# Substitutions in a minibinder designed against a carrier domain-containing protein

The target was a carrier domain-containing protein from Actinomycetes.

Target sequence: MEHAEVLGTLTEFIREKVLDSAGVEVLPDTPLLEWGILNSLSTTALVVFIGERLGVDVPAERMVGRNFRDLDSITRLVLELENDVRESELGAL

Starting binder sequence: KKLKESEIEEAKKMAKVFRRVADRAKSWAARNRDGDDGSGSPRKKKIKKKAEELQKLVKKMEEALKKGDDEELKKNVKEAADIFLDLFLILEDQ

Predicted complex (target, then binder):
């Protein structure tokens, strides 16, 4: 997937499922953890969503606050993980 | 109040996430328990204790799912999520 596509999908999840479309503006650098938009339940739901919708299982060692600080950080994480899976699959050929 | 099937399925997926994080955190804390500075020992012990508690909560979630006990499931999910986020923040320094 492309950066813009991943960013858009994650932004939509935050706006619709976490903020319940409350009209709060969410930008790619909005500090989701610091502002409490990602709390215990919403962070867990996001990790599940990434696995289900984006097809990416976030490894436990990447489940750290730095990777989930904002939408840009989460987008980069997803793209890195997608690239790692693709390289692994090509190596297995 | 009864949970929808979609909410039950999400809880099952959350349990898998919780288990992965707890197992990794416990493994990490056990591997690093010989830290030389002594201050790492209290942090690693705290991480291990939280990881073990999360493992227990995952088992309770699985039991609640089998029994169809929605109130117990909701309680265990919230408690597990709280510990999960605590580990998120503690492990940031690795």
């Amino acid at each position: 997937m492309e950066h813009a596509e991943v960013l858009g999908t994650l932004t939509e999840f935050i706006r619709e499922k976490v903020l319940d479309s409350a009209g709060v503006e969410v930008l790619p650098d909005t500090p989701l953890l610091e502002w409490g938009i990602l709390n215990s339940l919403s962070t867990t739901a996001l990790v599940v969503f990434i696995g289900e919708r984006l097809g990416v299982d976030v490894p436990a060692e990447r489940m750290v606050g730095r990777n989930f600080r904002d939408l840009d950080s989460i987008t980069r994480l997803v793209l890195e993980l997608e690239n790692d899976v693709r390289e692994s699959e090509l190596g297995a050929l | 109040k009864k949970l929808k099937e979609s909410e039950i399925e999400e809880a099952k997926k959350m349990a898998k996430v919780f288990r992965r994080v707890a197992d990794r955190a416990k493994s990490w804390a056990a591997r690093n328990r010989d830290g030389d500075d002594g201050s790492g020992s209290p942090r690693k012990k705290k991480i291990k204790k939280k990881a073990e508690e999360l493992q227990k909560l995952v088992k309770k979630m699985e039991e609640a799912l089998k029994k169809g006990d929605d109130e117990e499931l909701k309680k265990n999910v919230k408690e597990a999520a709280d510990i999960f986020l605590d580990l998120f923040l503690i492990l940031e320094d690795q």

All structures and binding outcomes below were computed, and none rests on experimental measurement.

## 1. E92A

Against the target, the E92A mutant was predicted to perform far worse than the starting design, which remained the template. Glu92, in the binder's C-terminal loop, had rested against target Gly65 and Arg66 and formed a salt bridge with target Arg69. With alanine, the binder could not be placed reliably. This basic patch probably needed an acidic partner.

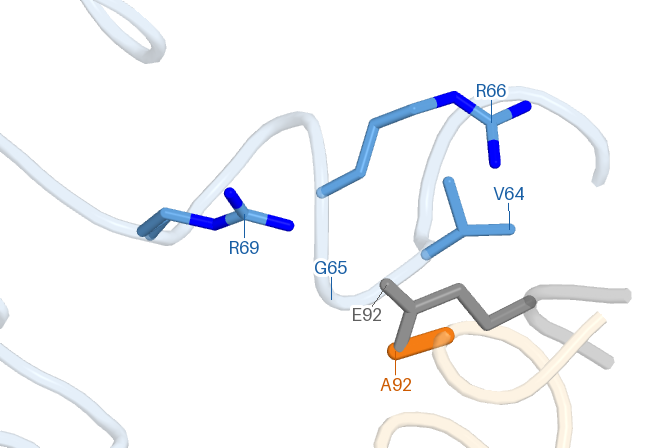
E92A near target Val64, Gly65, Arg66 and Arg69, with the old side chain in gray, the new one in orange and target residues in blue. The close-ups each come from a single predicted structure, whose polar contacts are dashed; only those that persist from model to model count as bonds in the text.

## 2. E10L+L85R+F88N

Once E10L+L85R+F88N was in the sequence, predicted affinity was far lower, and the template was retained. In binder helix 3, Leu85 had contacted target Asn39 and Ser40, while Phe88 had covered target Thr43, Met63, Val64 and Phe68. Glu10, in helix 1, had only grazed target Ala45. No dependable binding geometry emerged. Making two nonpolar contact residues polar was a plausible cause, although the substitutions were not separated.

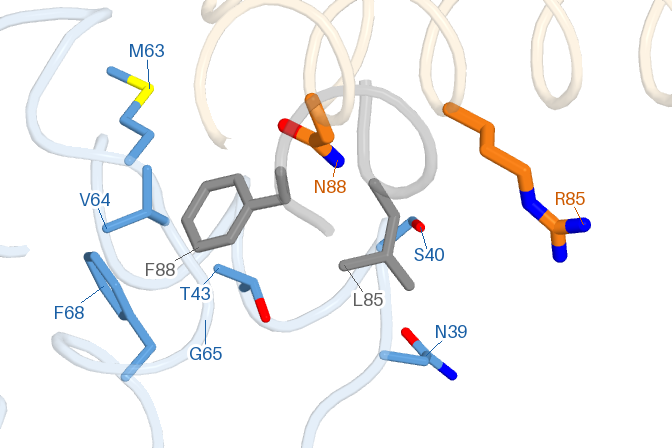
F88N and L85R with target Asn39, Ser40, Thr43, Met63, Val64 and Phe68.

## 3. E92D

Introducing E92D into the binder left its predicted affinity about the same, so the template was kept. The shorter aspartate formed a salt bridge with target Arg66 in place of Arg69 and hydrogen-bonded to the backbone of target Gly65 and Arg66. Binder Arg24 meanwhile lost its salt bridge with target Glu61. Either acid apparently satisfied the basic patch.

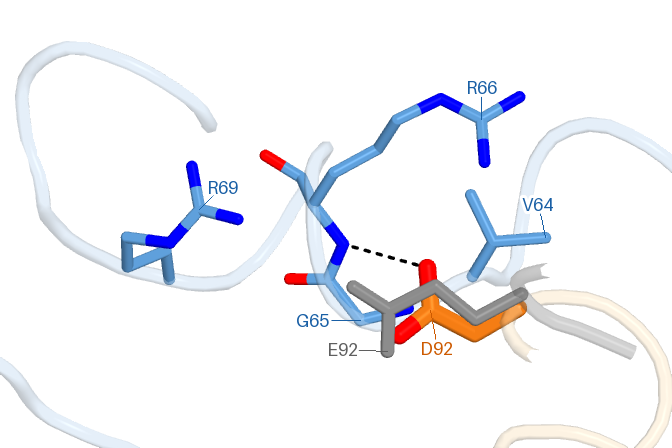
E92D with target Val64, Gly65, Arg66 and Arg69.

## 4. F88M

Introduced into the template, F88M produced a large gain in predicted binding and was carried forward. Methionine preserved the ring's contacts with target Thr43, Met63, Val64 and Phe68, and its backbone gained a hydrogen bond to that of target Gly65. The flexible, nonpolar side chain may have fitted this site more closely, letting the two main chains meet.

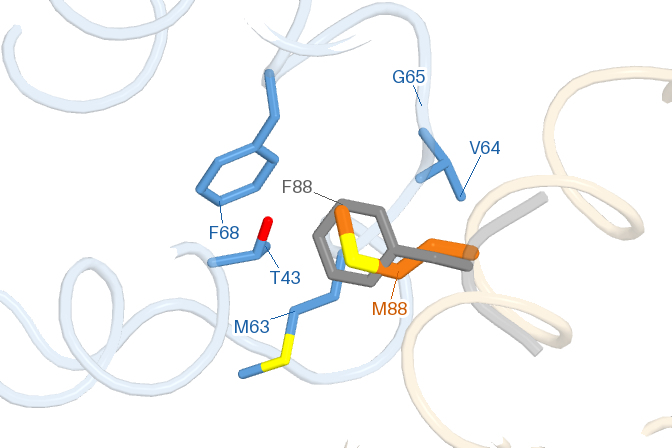
F88M with target Thr43, Met63, Val64, Gly65 and Phe68.

## 5. R24Y

Upon R24Y, the complex was predicted to form more readily, and this mutant became the template. Tyr24, in binder helix 1, lay against target Ala60 and Glu61 as arginine had, but lacked the salt bridge with Glu61. The contacts alone did not explain the gain; a rigid ring may have covered this surface better.

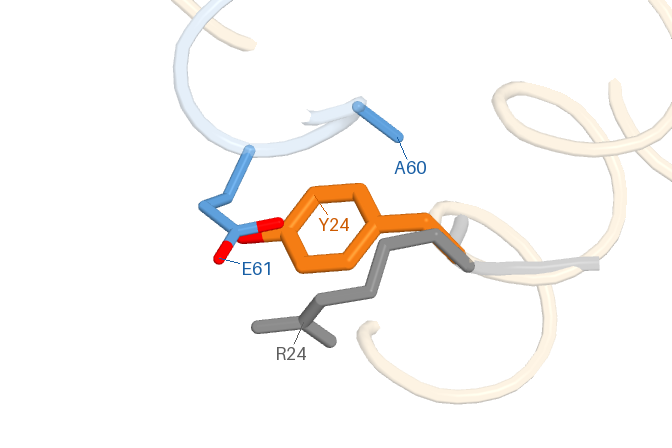
R24Y with target Ala60 and Glu61.

## 6. K13R

With K13R engineered into the binder, the target was predicted to find it an essentially unchanged partner, and lysine was retained. At this helix 1 position, both residues leaned on target Val48 and Glu52 and formed a salt bridge with the latter. A long side chain with a positive tip seemed to suffice.

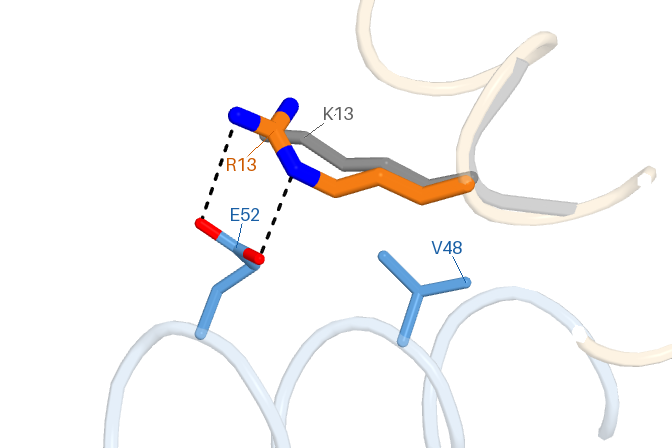
K13R with target Val48 and Glu52.

## 7. V21M+L89F+E92D

Against the target, the V21M+L89F+E92D mutant performed better than the template in the predictions, and all three substitutions were adopted. Met21, in binder helix 1, kept valine's contact with target Met63. In helix 3, Phe89 settled against target Leu33 and Gly65, which leucine had scarcely reached. Asp92 added a salt bridge with target Arg66. Nearby, binder Leu85 shifted from target Asn39 to Thr43, which binder Phe84 released.

Because E92D alone had been neutral in an earlier template, the larger nonpolar residues were the likelier contributors, but no single substitution could be credited.

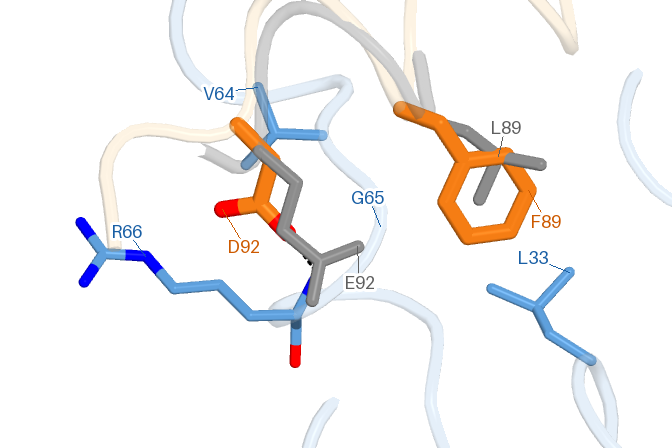
E92D and L89F with target Leu33, Val64, Gly65 and Arg66.

## 8. R20K

Once R20K was in the sequence, computed affinity was about the same, and arginine stayed. Lys20, in binder helix 1, preserved the hydrogen bond to the backbone of target Val58 and added a salt bridge with target Asp57. The cost of drawing both charges away from water may have offset their attraction.

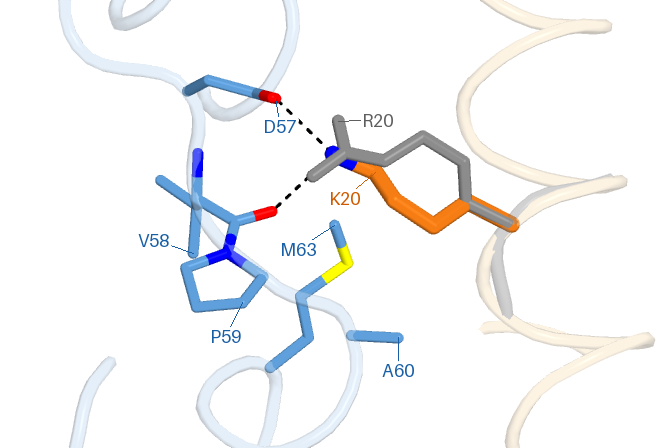
R20K with target Asp57, Val58, Pro59, Ala60 and Met63.

## 9. E10L

Introducing E10L into the binder roughly maintained its predicted affinity, and the template stood. Binder Glu10 had only brushed target Ala45 and Val48, whereas leucine made firmer contact with Val48, apparently too peripheral to matter. This tolerance pointed toward L85R, F88N or both as the source of the loss in mutant 2.

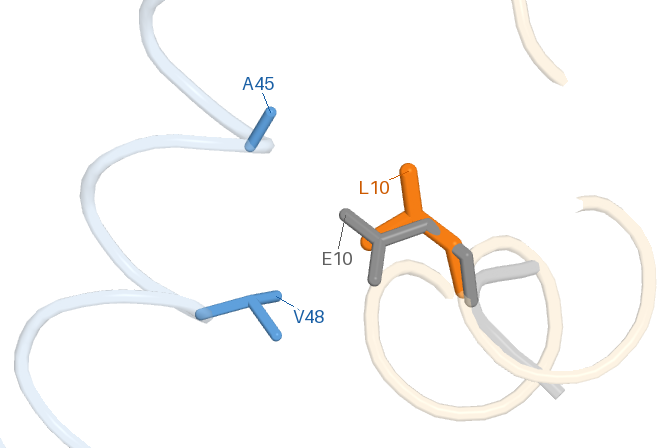
E10L with target Ala45 and Val48.

## 10. E53Q+E79K+L91Y

Introduced into the template, E53Q+E79K+L91Y produced a loss in predicted binding and was not adopted. Binder positions 53 (helix 2) and 79 (helix 3) had no persistent target contact before or after. In helix 3, Leu91 had skimmed target Val64, and tyrosine skimmed both Val64 and Arg66. Binder Asp92 moved from target Val64 to Gly65. Position 91 was the closest suspect, although the altered charges could also have contributed.

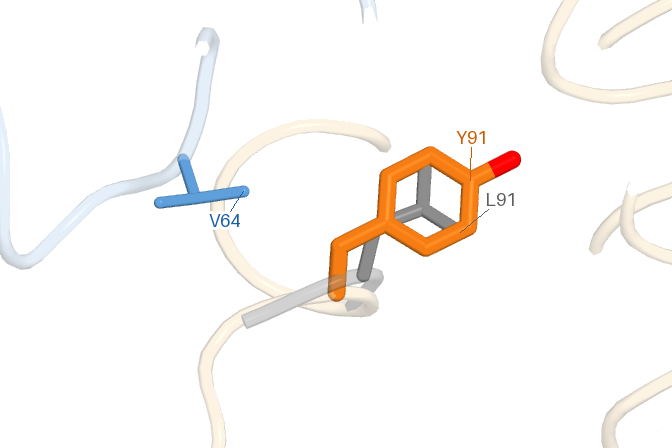
L91Y beside target Val64.

## 11. F84L

Upon F84L, the complex was predicted to form about as readily, and phenylalanine was kept. The smaller residue in binder helix 3 still contacted target Thr44 but no longer Met63, and binder Leu85 lost target Thr43. The ring seemed dispensable, perhaps because binder Val17, Met21 and Met88 also covered target Met63.

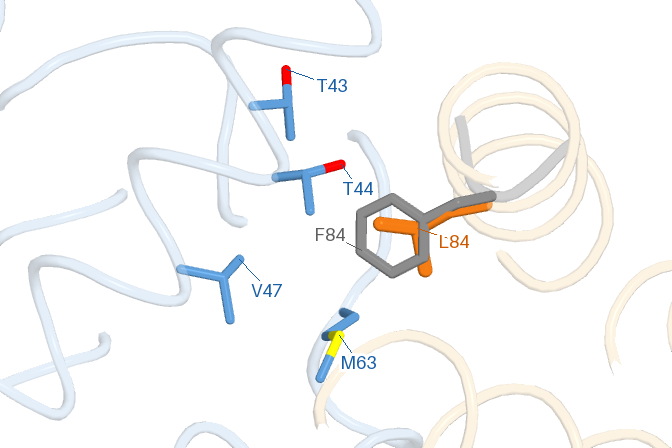
F84L with target Thr43, Thr44, Val47 and Met63.

## 12. L91Y

With L91Y alone engineered into the binder, the target was predicted to find it a looser partner, so the template was unchanged. As in mutant 10, tyrosine made only glancing contact with target Val64 and Arg66, and binder Asp92 exchanged target Val64 for Gly65. This substitution was thus sufficient for a predicted loss, possibly because the bulky ring disturbed its acidic neighbor while adding little packing.

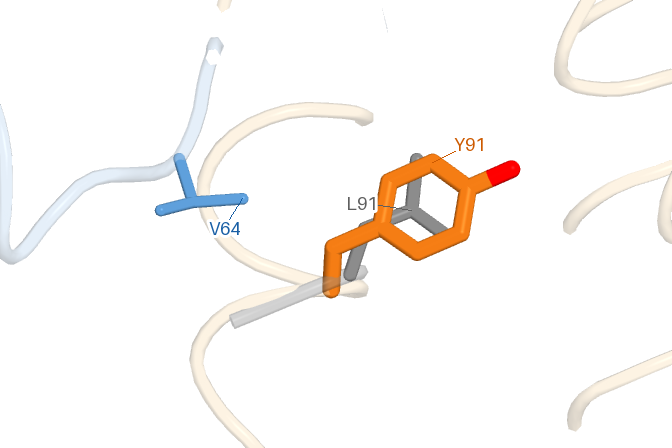
L91Y, as a single substitution, beside target Val64.

## 13. K13Y

Against the target, the K13Y mutant was predicted to perform worse than the template and was set aside. Tyrosine still lay against target Val48 and Glu52, but replaced the Glu52 salt bridge with a hydrogen bond to target Asp57. Binder Met14 lost target Ala45, and binder Arg20 lost its hydrogen bond to the target Val58 backbone. Contacts gained by binder Leu85 and Asp92 did not compensate. Given the tolerance of arginine, positive charge at position 13 probably mattered.

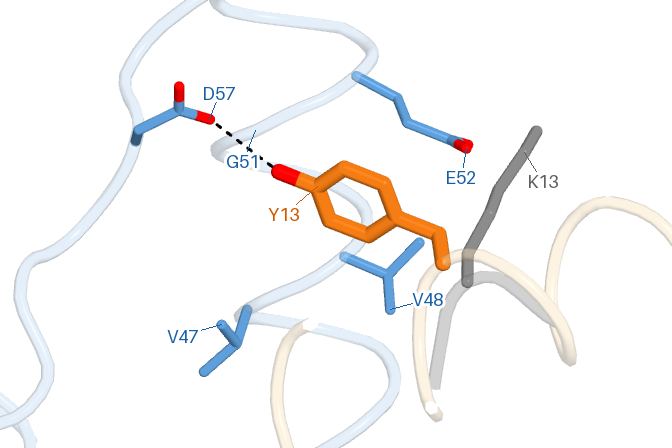
K13Y with target Val47, Val48, Gly51, Glu52 and Asp57.

## 14. K13N+R20M+A81L

Once K13N+R20M+A81L was in the sequence, predicted affinity was far lower, and the template was retained. Binder Asn13 reached target Val48 but not Glu52, and Met20 traded the hydrogen bond with target Val58 for contact with target Met63. In helix 3, Leu81 kept alanine's contacts with target Ser40 and Leu41 and added a backbone hydrogen bond with Ser40.

Surrounding contacts rearranged: binder Met14 moved from target Ala45 to Leu41, Val17 lost target Val47, and Lys78 lost target Leu41. Removal of two polar anchors, crowding at position 81, or both could have been responsible.

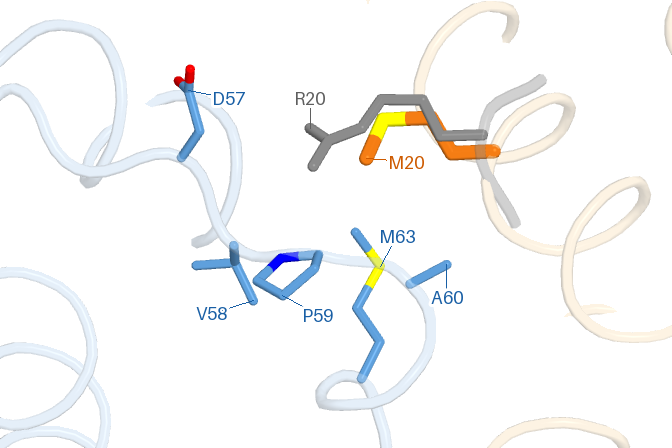
R20M with target Asp57, Val58, Pro59, Ala60 and Met63.

## 15. K26S

Introducing K26S into the binder kept its predicted affinity about level, and lysine remained. This helix 1 position made no lasting target contact with either side chain. A new contact between binder Gln94 and target Arg66 brought no evident benefit.

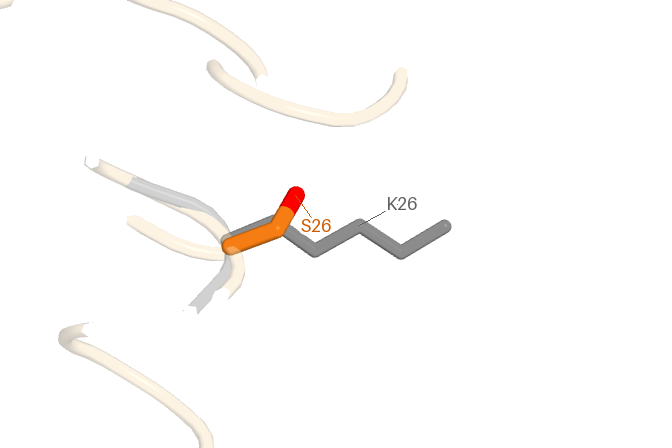
K26S, with no target residue near enough to be drawn.

## 16. V58I

Introduced into the template, V58I produced no net change in predicted binding and was not carried forward. Binder position 58 lay in helix 2, away from the target, where an extra methylene group was apparently tolerated.

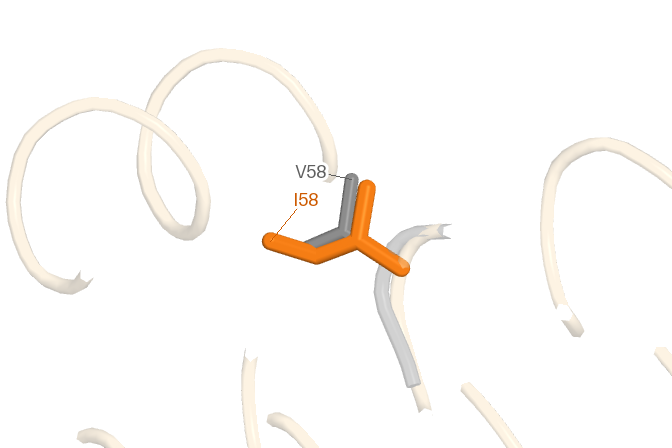
V58I, with no target residue within drawing range.

## The final design and what the predictions favored

The best design was mutant 7, carrying V21M+R24Y+F88M+L89F+E92D. It was predicted to bind far better than the starting design, with a confidently modelled interface.

Final binder sequence: KKLKESEIEEAKKMAKVFRRMADYAKSWAARNRDGDDGSGSPRKKKIKKKAEELQKLVKKMEEALKKGDDEELKKNVKEAADIFLDLMFILDDQ

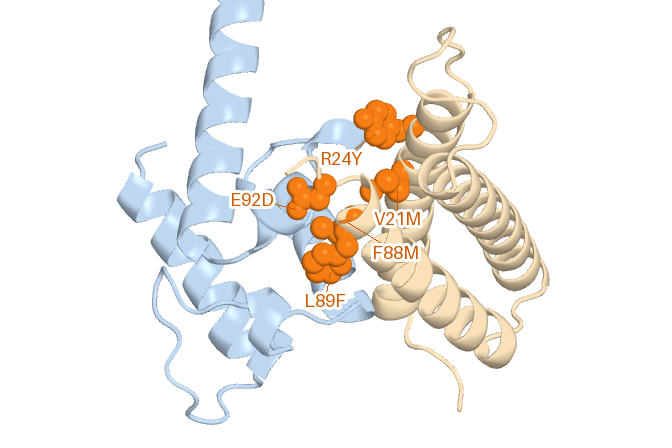
The final complex, with the target in pale blue, the binder in pale orange and side chains differing from the start as orange spheres.

The predictions favored a largely nonpolar face on binder helices 1 and 3. Position 88 did best with flexible methionine against target Thr43, Met63, Val64 and Phe68, and position 24 with tyrosine over target Ala60 and Glu61. Met21 on target Met63 and Phe89 on target Leu33 and Gly65 were favored as part of a combination. Binder Met14, Val17, Phe18, Ala81 and Leu85 lined the target helix spanning Ser40 to Val47, although none was varied alone. Position 84 accepted either phenylalanine or leucine.

Around this face, the predictions favored charged anchors: lysine or arginine at binder position 13 for target Glu52, either residue at position 20 for the target Val58 backbone, and glutamate or aspartate at position 92 for target Arg69 or Arg66. They disfavored removing the charge at 13 or 92, placing tyrosine at 91, and making 85 and 88 polar together. The substitutions tried alone at binder positions 10, 26 and 58, at or beyond the edge of the interface, offered no predicted advantage.